Side-chain substitutions in a minibinder against an archaeal SCP2 domain

A surface rich in methionine and branched hydrocarbon side chains offers much to bury but few directional bonds to fix a partner in place, and any polar group covered along with it must be compensated for losing water. This is the problem posed by the site considered here, on an SCP2 domain-containing protein from unclassified Theionarchaea.

Target sequence: MTAEDVYKFLQMIVQQGNKKEDALKIMEEWVGPYHGKVLQVETDGKFYYVIITKKGAKAKEGEYPSPDIIFRAPSDLLMQIFTGRADPIEAIKKWEMVVVGNGHEMVPMNQMIMAIMMGL

Starting binder, with 80 residues and three helices: SRKARLRARMRRVLALLRRLGGGFAFFFETAMTYLIDTYPEDNMSDEERKEAEANRDKAEKMMDKYEKKAKELLKKKEAA

Backbone model:
């Protein structure tokens, strides 16, 4: 699994989220008074980010200057986690995956992702 | 305590989500851990106590929703 596979997964999540009213409501509430929220993914020397706005989300290549959350892990591990073949909490405990950000941001991110994925 | 009961419930819902796969366990556990463990119970100000209770209320609501949906999805998966 490659960094491009991770990017394709991020694009799929964004595309599905933009179609779901409950995910869009979560995004709107999460963004609140801000211009947006940014999830940075750093994998195998590649940089991708998801930007959440009141109008929905977009996945892009590159490094955002001040992301709200950073996920850093090998691409193979991320894809194993996304497909349920690896335990993300164990990966964090072993320092194979690093998550940087305020825990407050993890809650609305979780609600958005769960609304998208469980609605699929 | 409420915290201990919530952690026990979290572990039960987590087991359901692990059966589904797809990374659900990661997103659920990280968010629930934040909500349940925001403040230590024995050193909270009045403001922190209100926030901790609100967070735990939210955790319960999220667990209600995700447990119900997880059971529905697992039932469909087994029926297929």
């Amino acid at each position: 699994m490659t960094a491009e596979d991770v990017y394709k997964f991020l694009q799929m999540i964004v595309q599905q989220g933009n179609k779901k009213e409950d995910a869009l409501k979560i995004m709107e509430e999460w963004v609140g008074p801000y211009h947006g929220k940014v999830l940075q993914v750093e994998t195998d020397g590649k940089f991708y980010y998801v930007i959440i706005t009141k109008k929905g989300a977009k996945a892009k290549e590159g490094e955002y200057p001040s992301p709200d959350i950073i996920f850093r892990a090998p691409s193979d591990l991320l894809m194993q986690i996304f497909t349920g073949r690896a335990d993300p909490i164990e990966a964090i405990k072993k320092w194979e995956m690093v998550v940087v950000g305020n825990g407050h941001e993890m809650v609305p991110m979780n609600q958005m992702i769960m609304a998208i994925m469980m609605g699929l | 305590s409420r915290k201990a009961r919530l952690r026990a419930r979290m572990r039960r819902v987590l087991a359901l989500l692990r059966r589904l796969g797809g990374g659900f366990a990661f997103f659920f556990e990280t968010a629930m851990t934040y909500l349940i463990d925001t403040y230590p119970e024995d050193n909270m100000s009045d403001e922190e106590r209100k926030e901790a209770e609100a967070n735990r209320d939210k955790a319960e609501k999220m667990m209600d929703k995700y447990e119900k949906k997880a059971k529905e999805l697992l039932k469909k998966k087994e029926a297929a």

All structures and binding effects described here are computed, not measured. Each variant is made from and compared with the template, the best design so far, which changes only where stated.

1. L35F replaces a leucine in the binder's second helix that rests on target Val107. The predicted effect on affinity is detrimental. The variant cannot be placed reliably, so its contacts are unknown; the ring may be too bulky here.

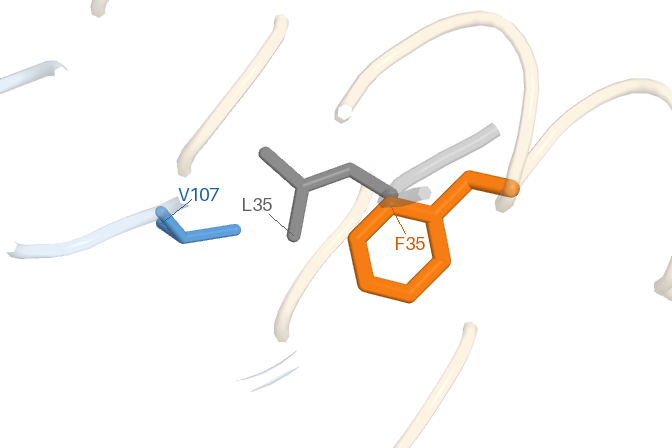
L35F laid onto the template's pose beside target Val107, with the old side chain gray, the new one orange and the target blue. Here and below, any dashes link polar atoms that lie close in one sampled model; the text follows the consensus of the predictions, so the two can differ.

2. F24L and K69R alter a second-helix phenylalanine lying against target Met114, Met117 and Met118, and a third-helix lysine touching Met118. Afterwards the binder is predicted to hold on far more tightly, and this variant becomes the template. Leu24 keeps the same methionines, while Arg69 adds a hydrogen bond to the target's Met118 backbone and reaches Leu120. That bond and a better aliphatic fit could both contribute.

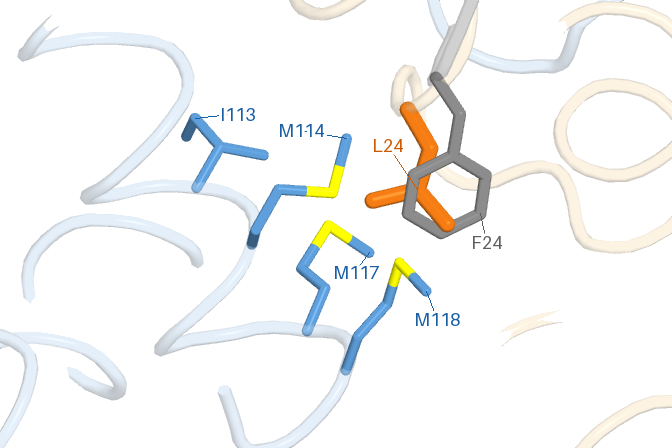
F24L among target Ile113, Met114, Met117 and Met118.

3. F27R and Y66T remove binder rings that contact, respectively, target Met109, Asn110 and Ile113, and target Asn110, Met114 and Leu120. Under these substitutions, modelled binding is worse. Arg27 hydrogen-bonds to target Asn110, but Thr66 loses the tyrosine's bond to that residue and only grazes the surface. Charge burial or lost packing may be responsible.

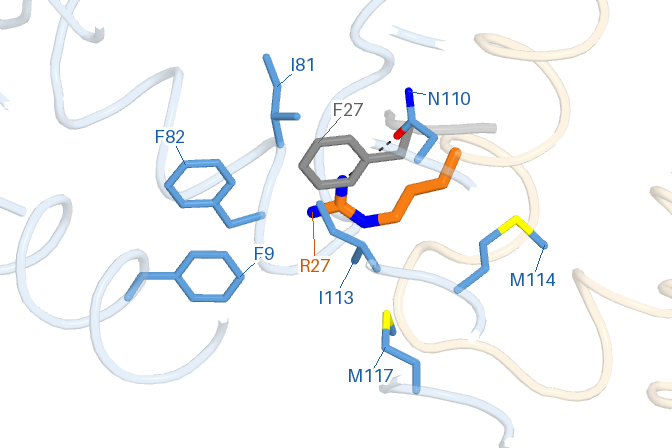
F27R with target Phe82, Asn110, Ile113 and Met114.

4. F28I and E29F change second-helix neighbours, the phenylalanine touching target Met114 and the glutamate touching Ile89 near the like-charged Asp87. This variant is predicted to bind less favorably than the template. Ile28 retains target Met114 and Phe29 spans Ile89 and Ile92, but binder Phe27 and Ala31 each lose contact with a partner, suggesting that the helix sits differently.

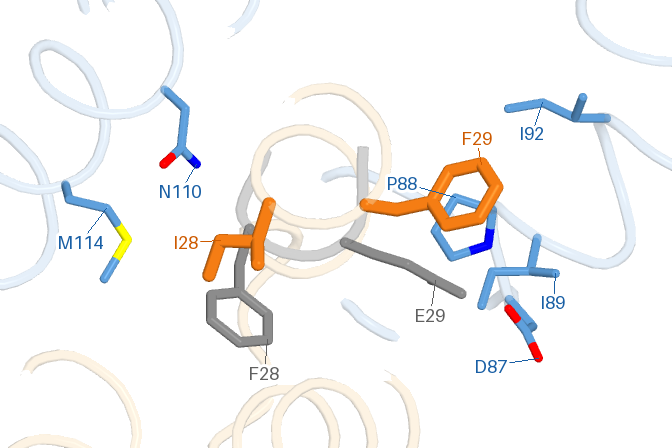
F28I and E29F with target Asp87, Ile89, Ile92 and Met114.

5. F27I and R69F replace the binder ring beside target Met109 and Ile113 and the arginine bonded to the Met118 backbone. Grafting them onto the template greatly loosens its predicted grip. No dependable pose emerges; losing the ring, the hydrogen-bond donor or both may be the cause.

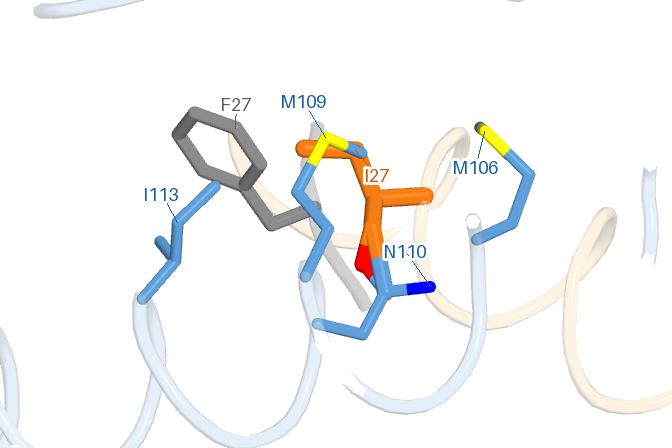
F27I with target Met106, Met109, Asn110 and Ile113.

6. L24I and R69A alter the leucine among target Met114, Met117 and Met118 and the arginine against Met118 and Leu120. The expected effect on affinity is detrimental. Ile24 loses target Met114, and Ala69 scarcely reaches Met118, so both substitutions plausibly weaken coverage of the methionines.

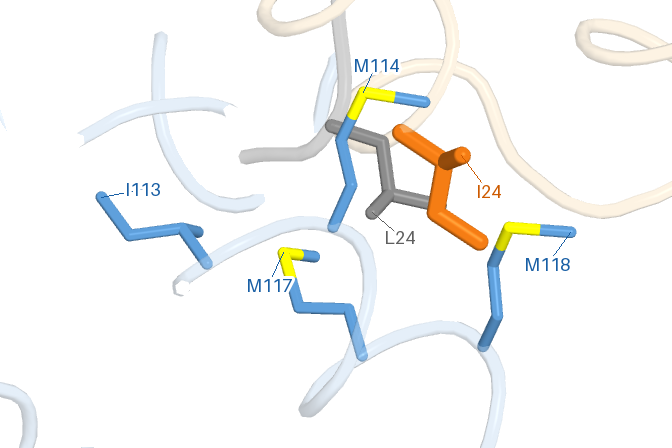
L24I with target Met114, Met117 and Met118.

7. T30L replaces a second-helix threonine that touches target Met106. With it, the modelled binder holds on far more tightly, and the substitution is carried forward. Leu30 keeps target Met106 and extends to Phe71 on a strand. A longer, wholly apolar side chain probably fills this hydrophobic space without the cost of burying a hydroxyl.

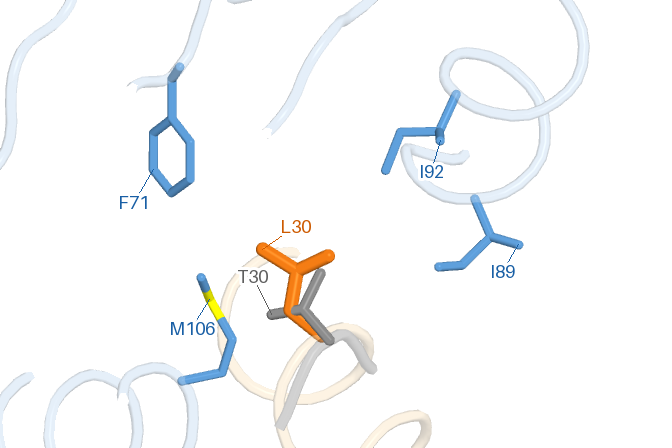
T30L among target Phe71, Ile89, Ile92 and Met106.

8. G22E and Y34R change a loop glycine that skims target Phe9, Ile13, Phe82 and Met117, and a second-helix tyrosine covering Gly103, His104 and Val107. Predicted binding is far worse. Arg34 meets target Gly103 and Met106 but leaves His104 and Val107, while Glu22 makes only glancing contact. Either charge may be ill suited to these largely uncharged surroundings.

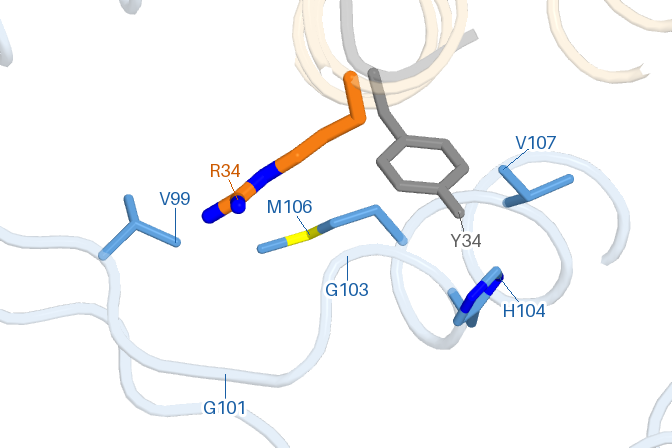
Y34R with target Gly103, His104, Met106 and Val107.

9. E29Q neutralizes the binder glutamate lying on target Pro88 and Ile89 near Asp87. In the modelled complex, the variant binds about as favorably as the template, which is retained. Gln29 touches only target Ile89. Apparently the repulsion costs little, or its relief is offset by altered packing.

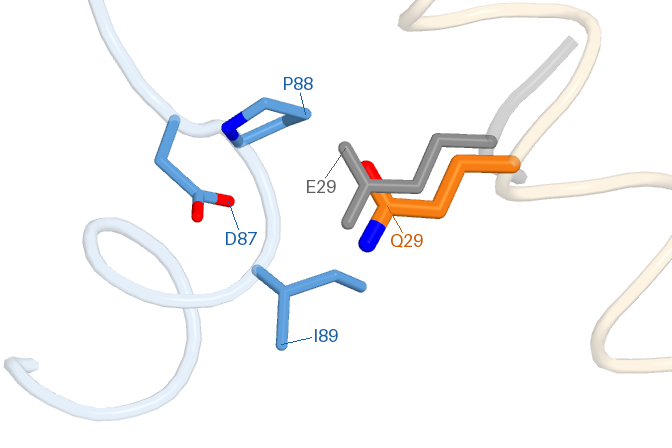
E29Q beside target Asp87, Pro88 and Ile89.

10. L73V shortens a third-helix leucine resting on target Met118. Introducing it greatly loosens the template's computed grip. Val73 makes no persistent target contact. Valine probably lacks the reach, and its branching near the backbone also suits helices less well.

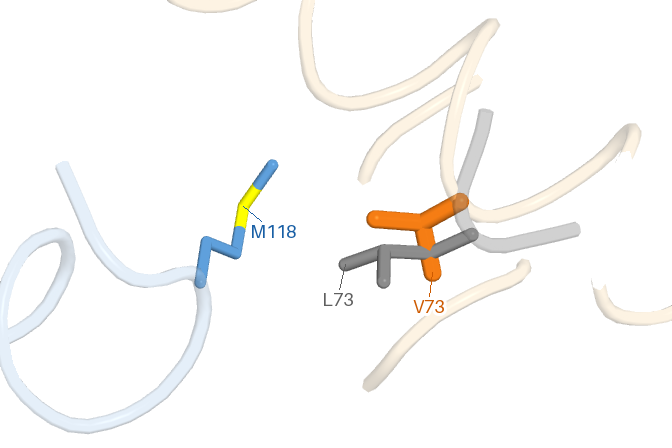
L73V beside target Met118.

11. R18W and K65E replace a first-helix arginine salt-bridged to target Asp87 and a third-helix lysine touching target Leu120. The predicted effect on affinity is strongly detrimental. The complex is too uncertain to assign contacts. Tryptophan cannot form the salt bridge, but the charge reversal may matter as much.

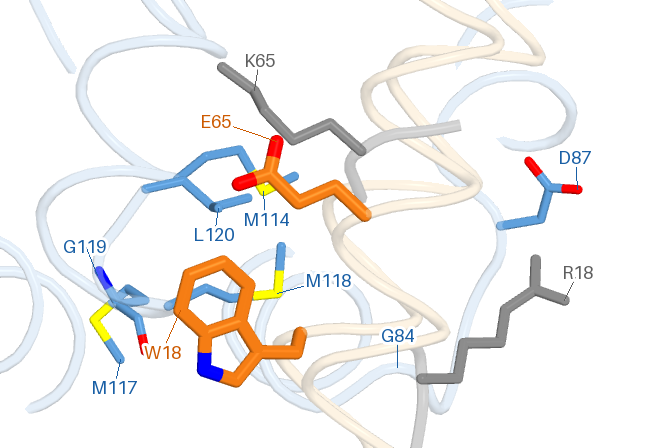
R18W and K65E laid onto the template's pose, with target Gly84, Asp87, Met118 and Leu120.

12. R69W exchanges the binder arginine that bonds to the target's Met118 backbone and touches Leu120. The binder is then expected to hold on far more loosely. Trp69 lies against target Met114, Met117 and Met118 without that bond, and binder Leu17, Leu24 and Phe28 lose methionine contacts. The indole seems to displace its neighbours while sacrificing a polar anchor.

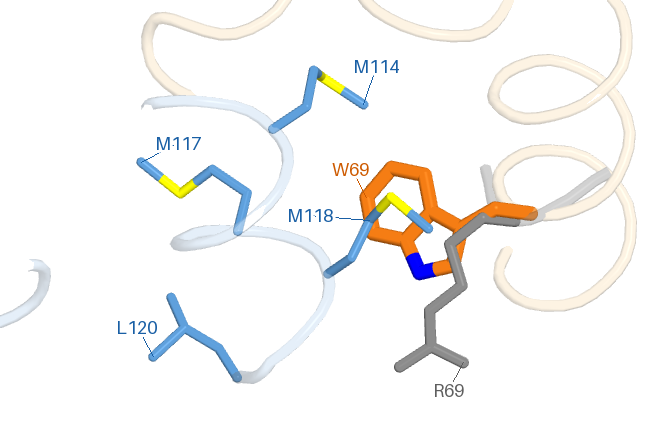
R69W with target Met114, Met117, Met118 and Leu120.

13. A31S and E53D alter a second-helix alanine against target Met106 and Asn110 and a third-helix glutamate without lasting target contact. Under this pair, computed binding is far worse. Ser31 adds target Val107 and a hydrogen bond to Asn110; Asp53 stays unengaged. The contacts explain the large loss poorly, although both substitutions generally lower helix propensity.

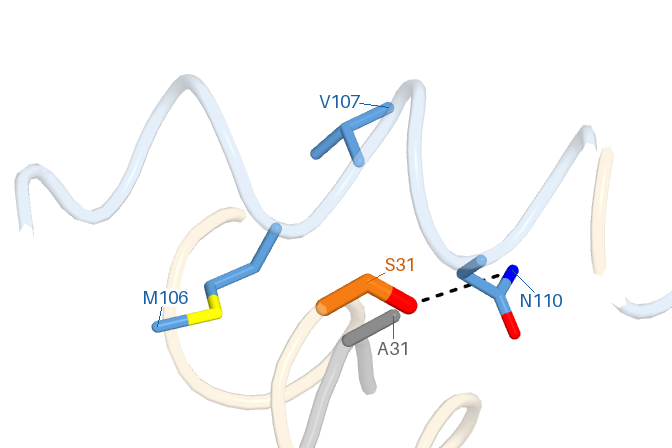
A31S with target Met106, Val107 and Asn110.

14. F27N puts a small amide in place of the binder ring against target Met109, Asn110 and Ile113. The variant is expected to bind less favorably than the template. Asn27 hydrogen-bonds to target Asn110 and the Met106 backbone but loses Ile113. These bonds apparently do not repay the lost hydrophobic burial.

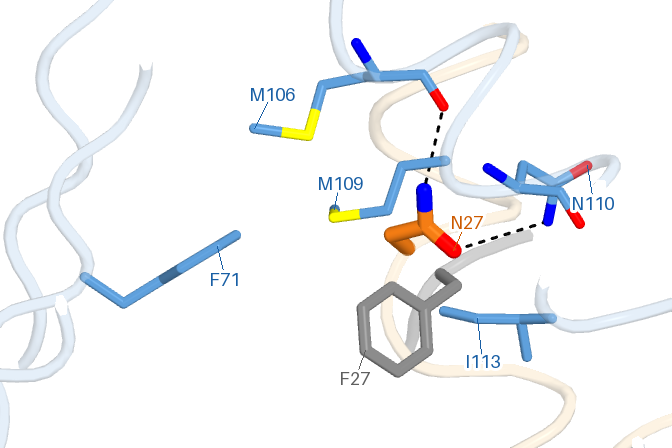
F27N with target Met106, Met109, Asn110 and Ile113.

15. L20Y enlarges a first-helix leucine that only brushes target Met118. Grafting it onto the template loosens the predicted grip. Tyr20 finds no stable partner on the target, and binder Glu29 and Tyr66 lose packing against target Pro88 and Asn110, respectively, so the effect may be indirect.

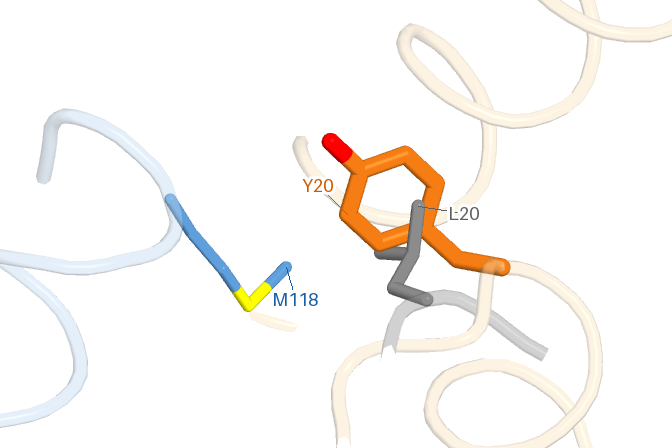
L20Y near target Met118.

16. E29S and Y66I replace the glutamate near target Asp87, Pro88 and Ile89 and the tyrosine that hydrogen-bonds to target Asn110 and covers Met114, Met118 and Leu120. The predicted effect on affinity is beneficial, and both enter the template. Ser29 keeps target Ile89, and Ile66 keeps the tyrosine's apolar partners. Binder Arg11 gains a salt bridge to target Glu90, while binder Arg18 loses its own to Asp87. The smaller serine may let the first helix approach, though neither substitution is tested alone.

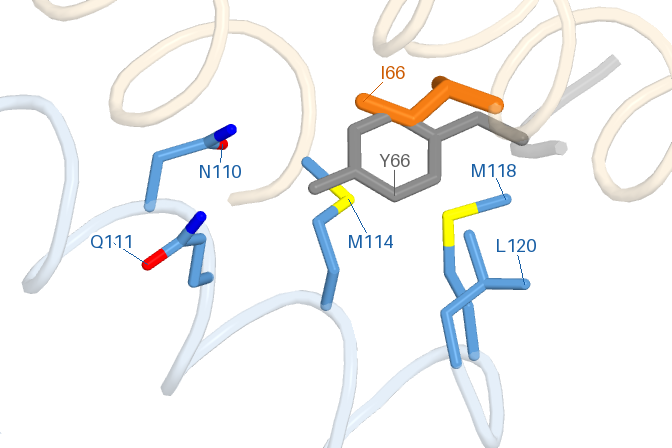
Y66I with target Asn110, Met114, Met118 and Leu120.

17. K3R and Y34G change a first-helix lysine lacking regular target contact and the tyrosine over target Gly103, His104 and Val107. The resulting binder is predicted to hold on far more loosely, and its position is unresolved. Glycine removes the ring and tends to destabilize helices, a plausible cause, although K3R cannot be excluded.

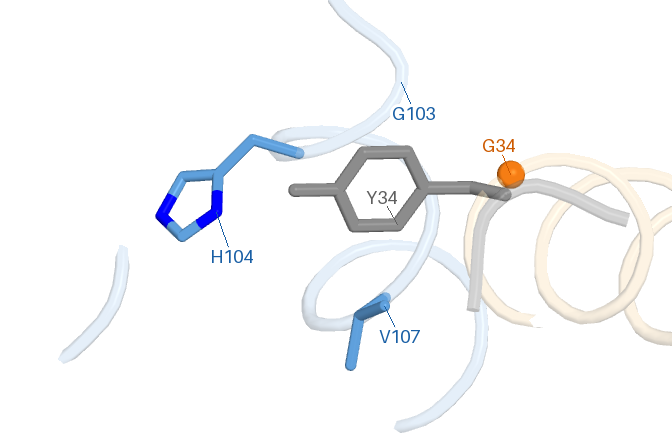
Y34G with target Gly103, His104 and Val107.

Variant 16 is the best design overall. It carries F24L, E29S, T30L, Y66I and K69R, and its confidently modelled complex ranks far above that of the starting binder.

Final sequence: SRKARLRARMRRVLALLRRLGGGLAFFFSLAMTYLIDTYPEDNMSDEERKEAEANRDKAEKMMDKIEKRAKELLKKKEAA

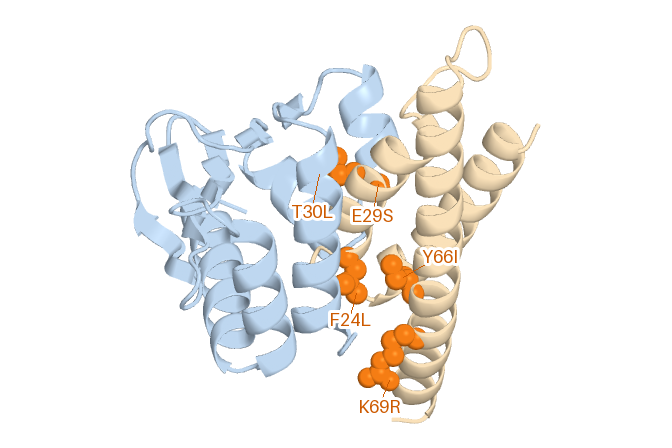
The final complex, with the target pale blue, the binder pale orange and side chains differing from the start as orange spheres.

The predictions favor a binder whose second helix presents a closely fitted apolar face. Leu24 meets the target's Met114, Met117 and Met118; Phe26, Phe27 and Leu30 converge on target Phe71; and a small Ala31, an aromatic Tyr34 and Leu35 cover the region around target Met106 and Val107. From the flanking helices, aliphatic Leu17, Ile66 and Leu73 surround target Met118. Polar anchors are favored at the margins, where binder Arg69 and Arg18 bond to target backbone, Arg11 pairs with target Asp87 and Glu90, and the Gly22–Gly23 loop bonds to the backbone of target Phe82. Binder position 29 tolerates a neutral polar residue.

The predictions disfavor a polar side chain at binder position 27, aromatic replacements at 20, 35 or 69, and shortening Leu73. Paired substitutions also caution, less conclusively, against replacing Arg18, Ala31 or Tyr34. In these models, a new hydrogen bond is a poor trade for apolar packing at the centre of the site.